# Editing an antibody Fv against a gp18 domain protein

The target was the Cyanophage baseplate Pam3 plug gp18 domain-containing protein from Paenibacillus.

Target sequence: MEFIPIEKDSIPYQFDIALGVDIFTLEVNYNERFDFFTLDLMKDEQVLVQGVKLVYGVPVFTGIEDHRFPVPLIVPIDEAGRETAVNWGNFGETVFLAYGEGEGDEDE

Starting Fv, numbered sequentially along each chain: VH: QVQLQESGPGLVKPSQTLSLTCSFSGFSVSKRGYQLGWIRQPSGKGLEWLAYIDYKDETYYNPSLKSRLTISKDTSKNQVSLKITSVTAADTAVYFCARADLHYAGYWGQGTLVTVSS VL: DIQMTQSTSSLSASVGDRVTITCRASQRVGYLLAWYQQKPGKAVKLLIYYANRLRSGVPSRFSGSGSGTDYTLTISSLQQEDFATYFCQQFFPLPVTFGQGTKLEIK

Co-folded model of the target and the binder:
């Protein structure tokens, strides 16, 4: 699994990411009132979804049956396994967005 | 290719300290994203997680065994070691080293049998 | 601690059968569940991670489902090499815990 660097002080912001063979644009947003983060997903300047809430240990886009969506896993998770939520205090500190297609050959 | 190989004493007497070493190849034990550690299986029984250590040398222990366990990492040898103090017959098991990717283990060693007997 | 229960300790099946192995968590674990295959004298293999994602190199006849407390591993058409013991594992919160295993035997 790889990790997406998060720049909390720059939110909201967009960045491009390769997911499988495709390139997508993600936008990170933060709801200050209720202390949660969301992702918007775009491809080729087309918005595919907006406002997907980051929930600890829940792969984003789960349950979406649309072949335009990325296949690789994207999940907010704590490497130490101690956190139970995604909030301002822990995002980018202990909880990160992990992404990829799981365990693969790492040394060729 | 990622490879894990356990090394252990085979036989340990009751009340002594059991020492195990896992040698890793195909990746560095300092790589971020992995937990390295130990899972055991007594004969005819299920799997029991013992301990992990991560790239920052942060340690994670099974609470039921925590007072008896010490996990450590030797970066220069690309090895992770486990010590279990005050062993009894209940510690007789096959011991597996494992590499976990965010706590699920994609790579396991073949296992090494440790018998606690007088 | 979360207890993982595999209520069936062994199953008998024939090559070509559809096999379902179940696992129940004592508390909600969501998608934080993995399935493993164990054969005597061989390294344990990860089959499924995040409840329903197939590890690269695992045959497509394997699938996983569940997102709350009740999980299944399904083998759609059993092959000779699939006779093994299967374990579920929750991987959050700590401590990591495993089911007792389900041994899949030739009928």
């Amino acid at each position: 699994m790889e990790f997406i660097p998060i720049e909390k002080d720059s939110i909201p912001y967009q960045f491009d990411i390769a997911l499988g063979v495709d390139i997508f644009t993600l936008e990170v947003n933060y709801n200050e009132r209720f202390d949660f983060f969301t992702l918007d997903l775009m491809k080729d300047e087309q918005v595919l979804v907006q406002g997907v809430k980051l929930v600890y240990g829940v792969p984003v886009f789960t349950g979406i049956e649309d072949h335009r969506f990325p296949v690789p896993l994207i999940v907010p998770i704590d490497e130490a396994g101690r956190e139970t939520a995604v909030n301002w205090g822990n995002f980018g500190e202990t909880v990160f967005l992990a992404y990829g297609e799981g365990e693969g050959d790492e040394d060729e | 290719q990622v490879q894990l190989q356990e090394s252990g004493p085979g036989l340990v007497k009751p009340s002594q300290t059991l020492s195990l070493t896992c040698s890793f190849s195909g990746f560095s034990v300092s790589k971020r994203g992995y937990q390295l550690g130990w899972i055991r299986q007594p004969s005819g029984k299920g799997l029991e997680w013992l301990a992990y250590i991560d790239y920052k040398d942060e340690t994670y222990y099974n609470p039921s065994l925590k007072s008896r366990l010490t996990i450590s990492k030797d970066t220069s040898k690309n090895q992770v070691s486990l010590k279990i103090t005050s062993v009894t017959a209940a510690d007789t098991a096959v011991y597996f080293c494992a590499r976990a990717d965010l706590h699920y283990a994609g790579y396991w060693g073949q296992g090494t049998l440790v018998t606690v007997s007088s | 601690d979360i207890q993982m229960t595999q209520s069936t300790s062994s199953l008998s099946a024939s090559v070509g059968d559809r096999v379902t192995i179940t696992c129940r968590a004592s508390q909600r674990v969501g998608y934080l569940l993995a399935w493993y295959q164990q054969k005597p004298g061989k390294a344990v293999k990860l089959l499924i991670y995040y409840a329903n994602r197939l590890r690269s190199g695992v045959p497509s006849r394997f699938s996983g489902s569940g997102s709350g407390t009740d999980y299944t591993l399904t083998i759609s058409s059993l092959q000779q090499e699939d006779f093994a013991t299967y374990f579920c594992q929750q991987f959050f919160p700590l401590p990591v815990t495993f089911g007792q295993g389900t041994k899949l035997e030739i009928k």

Nothing was measured at the bench; all structures and effects on binding were computed predictions.

## Candidate 1: heavy F27R

Heavy F27, in CDR-H1, had no stable contact with the target. F27R was expected to weaken binding greatly, so the starting design remained the baseline. The variant could not be placed reliably on the target. An aromatic residue here often supports the loop's fold, which arginine may have disturbed.

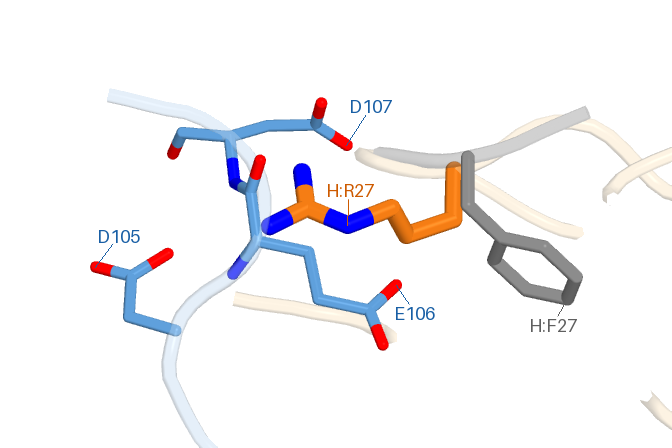
Heavy F27R laid onto the earlier pose near target D105, E106 and D107, with the old side chain gray, the new one orange and target residues blue. Throughout, dashed lines are the polar contacts of just the one model drawn; the text follows the consensus of the predictions, so the two can differ.

## Candidate 2: light R53Y

Light R53, in CDR-L2, hydrogen-bonded to the backbone of target V71 and lay against L73. The R53Y variant was predicted to bind about as well as the baseline and was not kept. Tyrosine lost the bond but covered target P59 as well as L73, perhaps an even trade of polar for nonpolar contact.

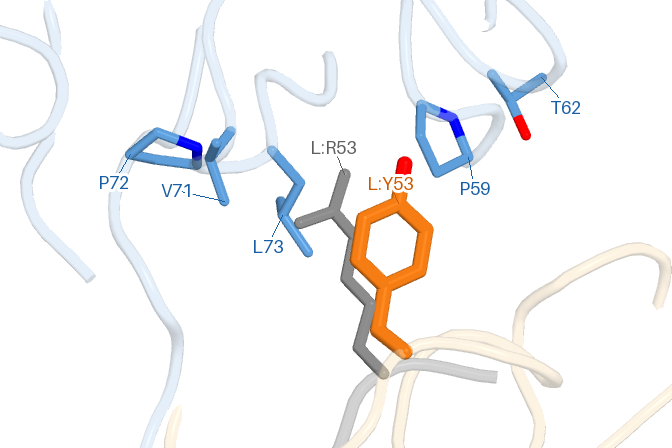
Light R53Y with target P59, V71 and L73.

## Candidate 3: heavy D101R

Heavy D101, in CDR-H3, touched target M1, bonded to its backbone and sat against the like-charged target E103. With D101R, binding dropped sharply, per the model, and the edit was discarded. No trustworthy complex emerged to explain why. Opposite charge alone was apparently not enough to make arginine suit this site.

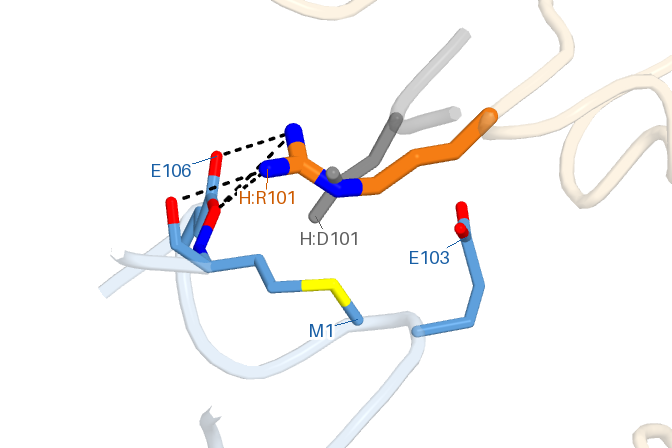
Heavy D101R with target M1, E103 and E106.

## Candidate 4: light P93V

Light P93, in CDR-L3, only grazed target G81. P93V was expected to improve binding greatly and entered the baseline. Valine also just brushed G81, and light F92 lost contact with target G81 and E83, so the contacts did not explain the gain. Removing proline's backbone constraint may have let the loop settle more favorably.

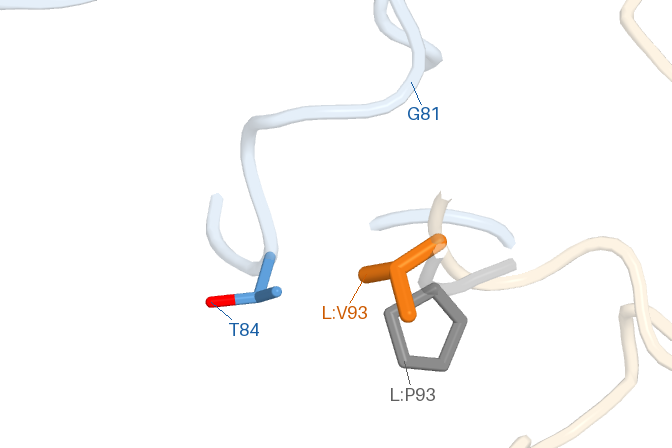
Light P93V with target G81 and T84.

## Candidate 5: heavy L102W

Heavy L102, in CDR-H3, nestled among target M1, F3, I77 and E79. The L102W variant was predicted to bind less avidly than the baseline and was set aside. Tryptophan reached target D78 and A98 but left M1, and heavy R32 lost its salt bridge to target E79. The larger ring probably rearranged a patch that leucine already fitted.

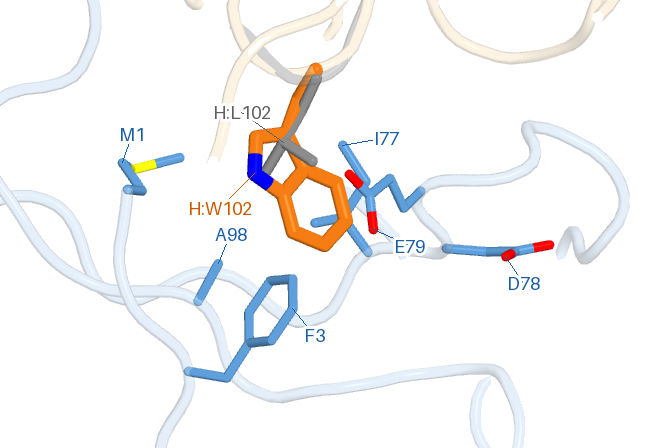
Heavy L102W with target M1, F3, I77, D78, E79 and A98.

## Candidate 6: light F92N

Light F92, in CDR-L3, rested on target T84. When F92N was tried, modelled binding held steady, and the baseline kept phenylalanine. Asparagine only skimmed target Y56 and G81, and light L94 lost its backbone hydrogen bond with G81. The aromatic ring therefore seemed to contribute little in this background.

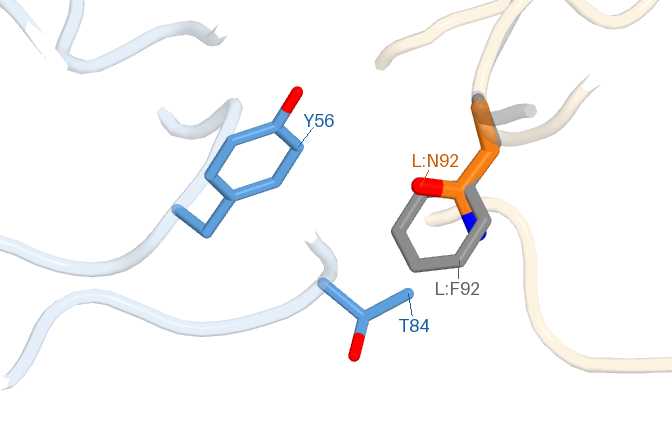
Light F92N with target Y56 and T84.

## Candidate 7: heavy R32F + heavy D101R

Heavy R32, in CDR-H1, lay against target F3 and formed a salt bridge with E79; heavy D101 contacted target M1 and E103. R32F + D101R was expected to weaken binding severely, and neither edit was kept. Phenylalanine gave up both of R32's contacts and scarcely reached target M1. Heavy R101 touched M1 and bonded to the backbone of target E101, without pairing with E103. The lost bridge plausibly hurt, but D101R had already fared badly alone.

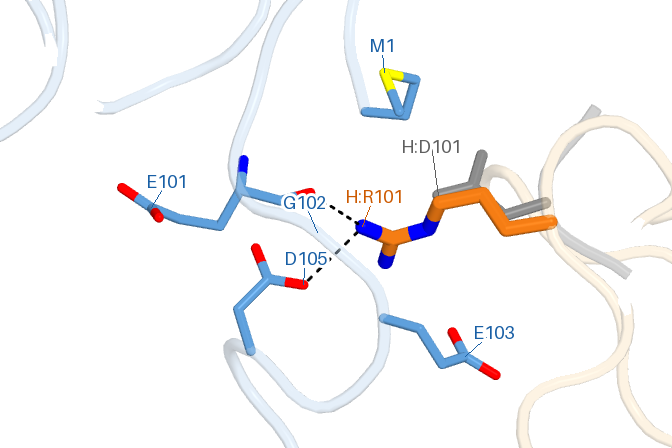
Heavy D101R with target M1, E101, G102 and E103.

## Candidate 8: heavy L102K + light R53V

Heavy L102 contacted target M1, F3, I77 and E79, while light R53 engaged target V71 and L73. The L102K + R53V variant was predicted to bind far less avidly than the baseline and was dropped. Lysine retained F3 and I77 and bonded to M1's backbone, valine hardly reached L73, and heavy R32 lost its salt bridge. Charge on a hydrophobic patch was a plausible cost, though neither edit was tested alone.

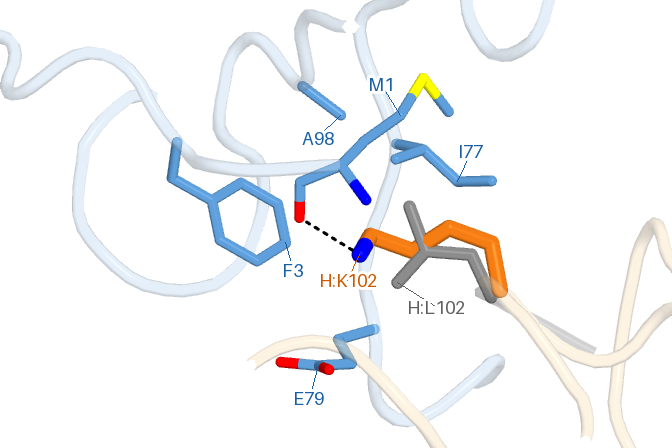
Heavy L102K with target M1, F3, I77 and E79.

## Candidate 9: light R53Y

Light R53 still held the backbone of target V71 and touched L73. R53Y was tried again, now alongside light V93; predicted binding fell, and arginine stayed. Tyrosine met target P59 and L73 and hydrogen-bonded to T62, but heavy R99 and Y107 lost their contacts with target E103. The contrast with candidate 2 suggested that tyrosine's effect depended on how the rest of the Fv sat.

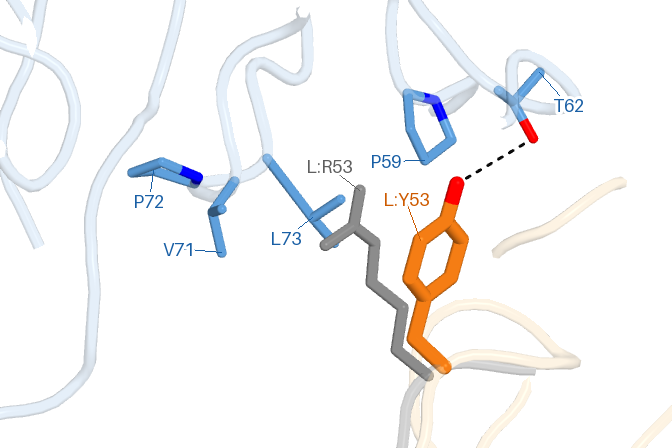
Light R53Y with target P59, T62, V71 and L73.

## Candidate 10: heavy G106R

Heavy G106, in CDR-H3, made only glancing contact with target E103. G106R was expected to leave binding much as it was and was not adopted. Arginine merely brushed target G102, while heavy R99 lost its salt bridge to target E103. The added charge apparently found no steady partner in this acidic tail.

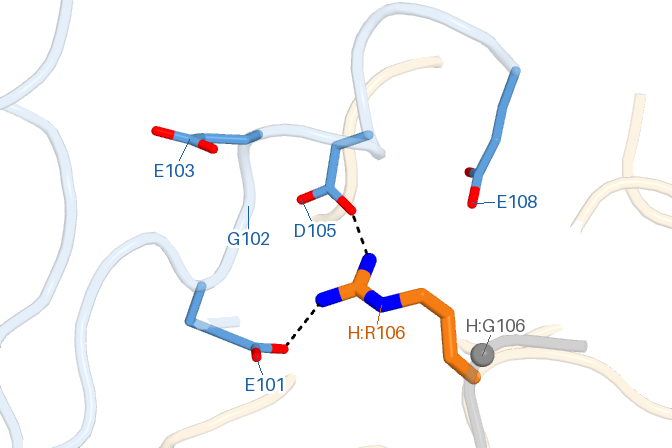
Heavy G106R with target E101, G102, E103 and D105.

## Candidate 11: heavy A100K

Heavy A100, in CDR-H3, was just within reach of target E103. The A100K variant was predicted to bind much less avidly than the baseline and was rejected. Lysine made no lasting target contact. Heavy E58 gained a salt bridge to target R82, but contacts with target M1, E103 and G104 were lost. A long side chain may have crowded the loop and shifted the interface.

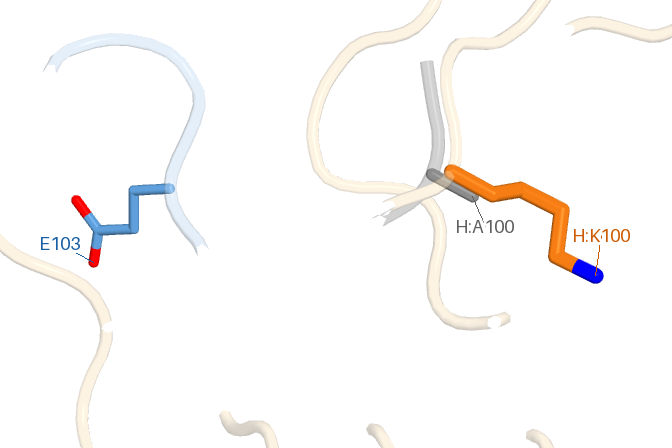
Heavy A100K with target E103.

## Candidate 12: heavy V29S + heavy D101E

Heavy V29, in CDR-H1, had no regular target contact, and heavy D101 touched target M1 and E103. With V29S + D101E, binding rose, per the model, and both edits joined the baseline. Serine did not engage the target. Glutamate bonded to the backbone of target M1 and lay along G102 and E103 despite the like charge, and light L46 gained contact with E103. Glutamate's extra reach may have helped, but the credit could not be divided.

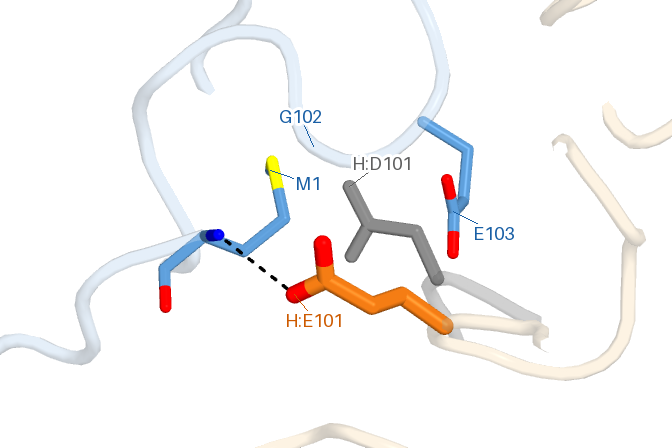
Heavy D101E with target M1, G102 and E103.

## Candidate 13: light G30N

Light G30, in CDR-L1, made no consistent target contact. G30N was expected to improve binding and was carried forward. Asparagine hydrogen-bonded to the backbone of target Y56 and rested on V58, while light Y31 gained a backbone hydrogen bond with target G57. Securing this target loop probably outweighed the contacts lost elsewhere, such as light Y50 with target P59.

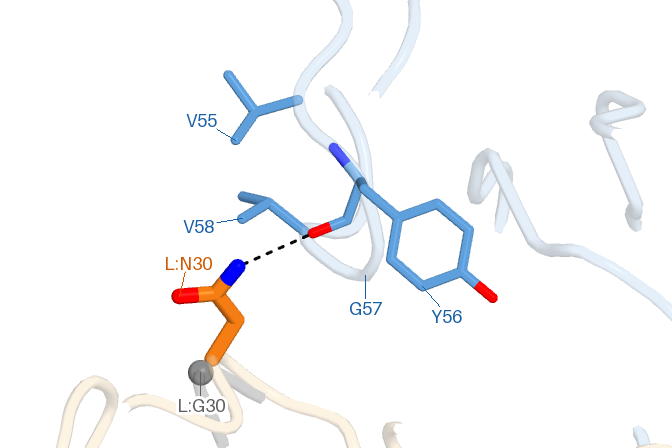
Light G30N with target V55, Y56, G57 and V58.

## Candidate 14: heavy Y107W + light L32G

Heavy Y107, in CDR-H3, touched target E103 and E106 and bonded to the backbone of D107. Light L32, in CDR-L1, covered target Y56, G57 and I77. The Y107W + L32G variant was predicted to bind less avidly, leaving the baseline unchanged. Tryptophan retained only E106, glycine held nothing, and heavy L102 lost target F3 and E79. Either edit could have caused the decline, since both thinned the interface.

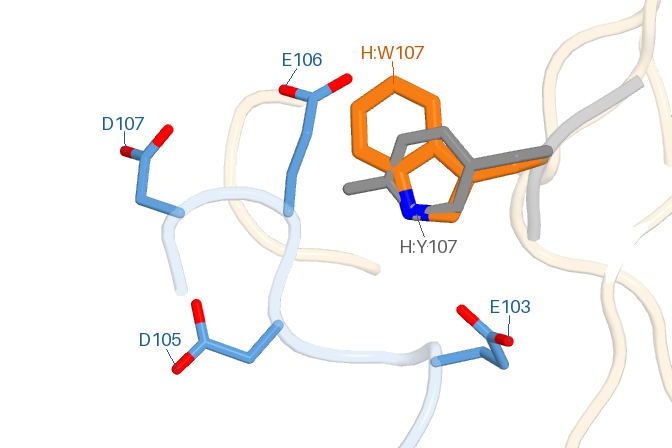
Heavy Y107W with target E103, E106 and D107.

## Candidate 15: heavy E101F

Heavy E101 bonded to the backbone of target M1 and pressed against M1 and E103. When E101F was tried, computed binding fell, so glutamate stayed. Phenylalanine touched the same residues and removed the like-charge pairing, but lost the hydrogen bond; heavy R99 also lost its bridge to target E103. Together with the arginine variants, this suggested that an acid here helped organize CDR-H3.

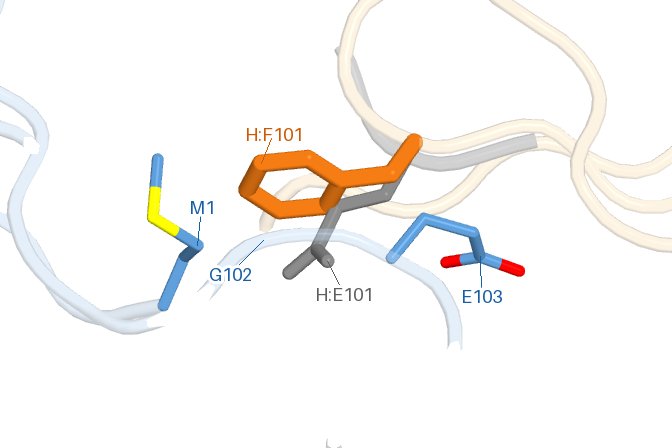
Heavy E101F with target M1, G102 and E103.

## Candidate 16: heavy Q35R

Heavy Q35, in CDR-H1, lightly touched target E79. Q35R was expected to weaken binding substantially and was not retained. Arginine bonded to E79's backbone without forming a salt bridge, while heavy R32, H103 and Y104 lost contacts with target E79, G81 and E103, respectively. Its bulk may have displaced neighbors that were already well positioned.

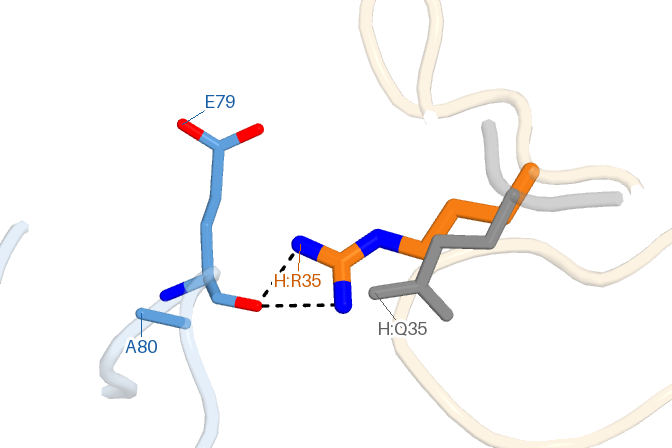
Heavy Q35R with target E79 and A80.

## Candidate 17: heavy Y55D

Heavy Y55, in CDR-H2, had marginal contact with target E79. The Y55D variant was predicted to bind less avidly than the baseline and was discarded. Aspartate put a negative charge beside E79, which paired with heavy K56 instead of heavy R32; R32 also left target F3. Repulsion and the change of partner probably both contributed.

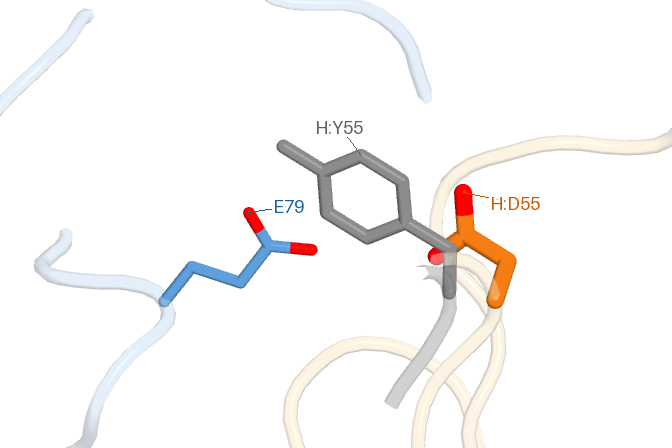
Heavy Y55D with target E79.

## Candidate 18: heavy S29V + light V93P

Heavy S29 had no stable target contact, and light V93 only grazed target G81 and T84. S29V + V93P restored both starting residues; binding dropped steeply, per the model, and the baseline stood. No reliable binding arrangement was found. The result agreed with the benefit of light P93V alone but left the role of heavy S29 unresolved.

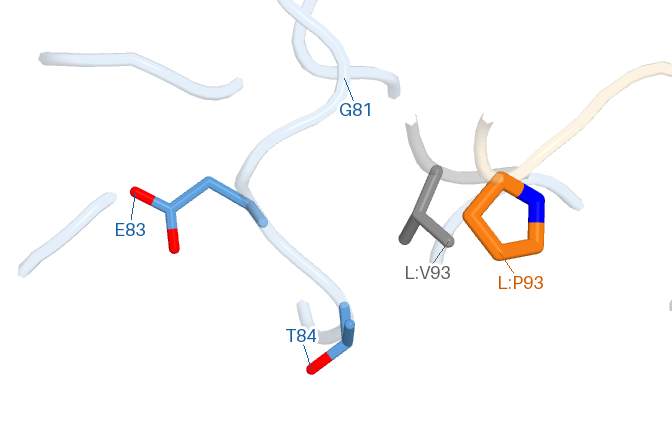
Light V93P with target G81, E83 and T84.

## The resulting design

The best design was candidate 13, carrying heavy V29S + heavy D101E + light G30N + light P93V. It was predicted to bind far better than the starting Fv, with a confidently modelled interface.

Final sequence: VH: QVQLQESGPGLVKPSQTLSLTCSFSGFSSSKRGYQLGWIRQPSGKGLEWLAYIDYKDETYYNPSLKSRLTISKDTSKNQVSLKITSVTAADTAVYFCARAELHYAGYWGQGTLVTVSS VL: DIQMTQSTSSLSASVGDRVTITCRASQRVNYLLAWYQQKPGKAVKLLIYYANRLRSGVPSRFSGSGSGTDYTLTISSLQQEDFATYFCQQFFVLPVTFGQGTKLEIK

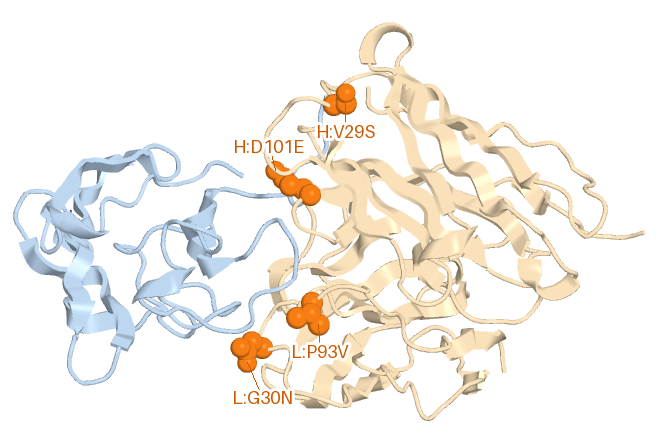
The whole final complex, with the target pale blue, the binder pale orange and side chains that differ from the start as orange spheres.

## What the predictions favored

On the heavy chain, the predictions favored leucine at 102, a medium-sized hydrophobic side chain for target M1, F3 and I77, with arginine at 32 bridging to target E79. Heavy R99, Y104 and Y107 held the target's acidic tail. Heavy 101 did best as an acid despite nearby target E103, with glutamate preferred when introduced alongside heavy S29.

On the light chain, they favored valine over proline at 93 and asparagine at 30 to bond with the backbone of target Y56. Light Y31 and L32 supplied aromatic and aliphatic contact along that target loop, while light Y49, Y50 and R53 gathered around target L73, with R53 also bonding to the backbone of target V71. Light 92 tolerated asparagine.

The predictions argued against adding positive charge simply because the target was acidic: every candidate with a new arginine or lysine was neutral or much worse. They also disfavored tryptophan at heavy 102, phenylalanine at heavy 101, an acid at heavy 55, and heavy Y107W + light L32G. Positions with little target contact were not free to vary, as heavy F27, Q35 and A100 showed, probably because they shaped the loops that carried the interface.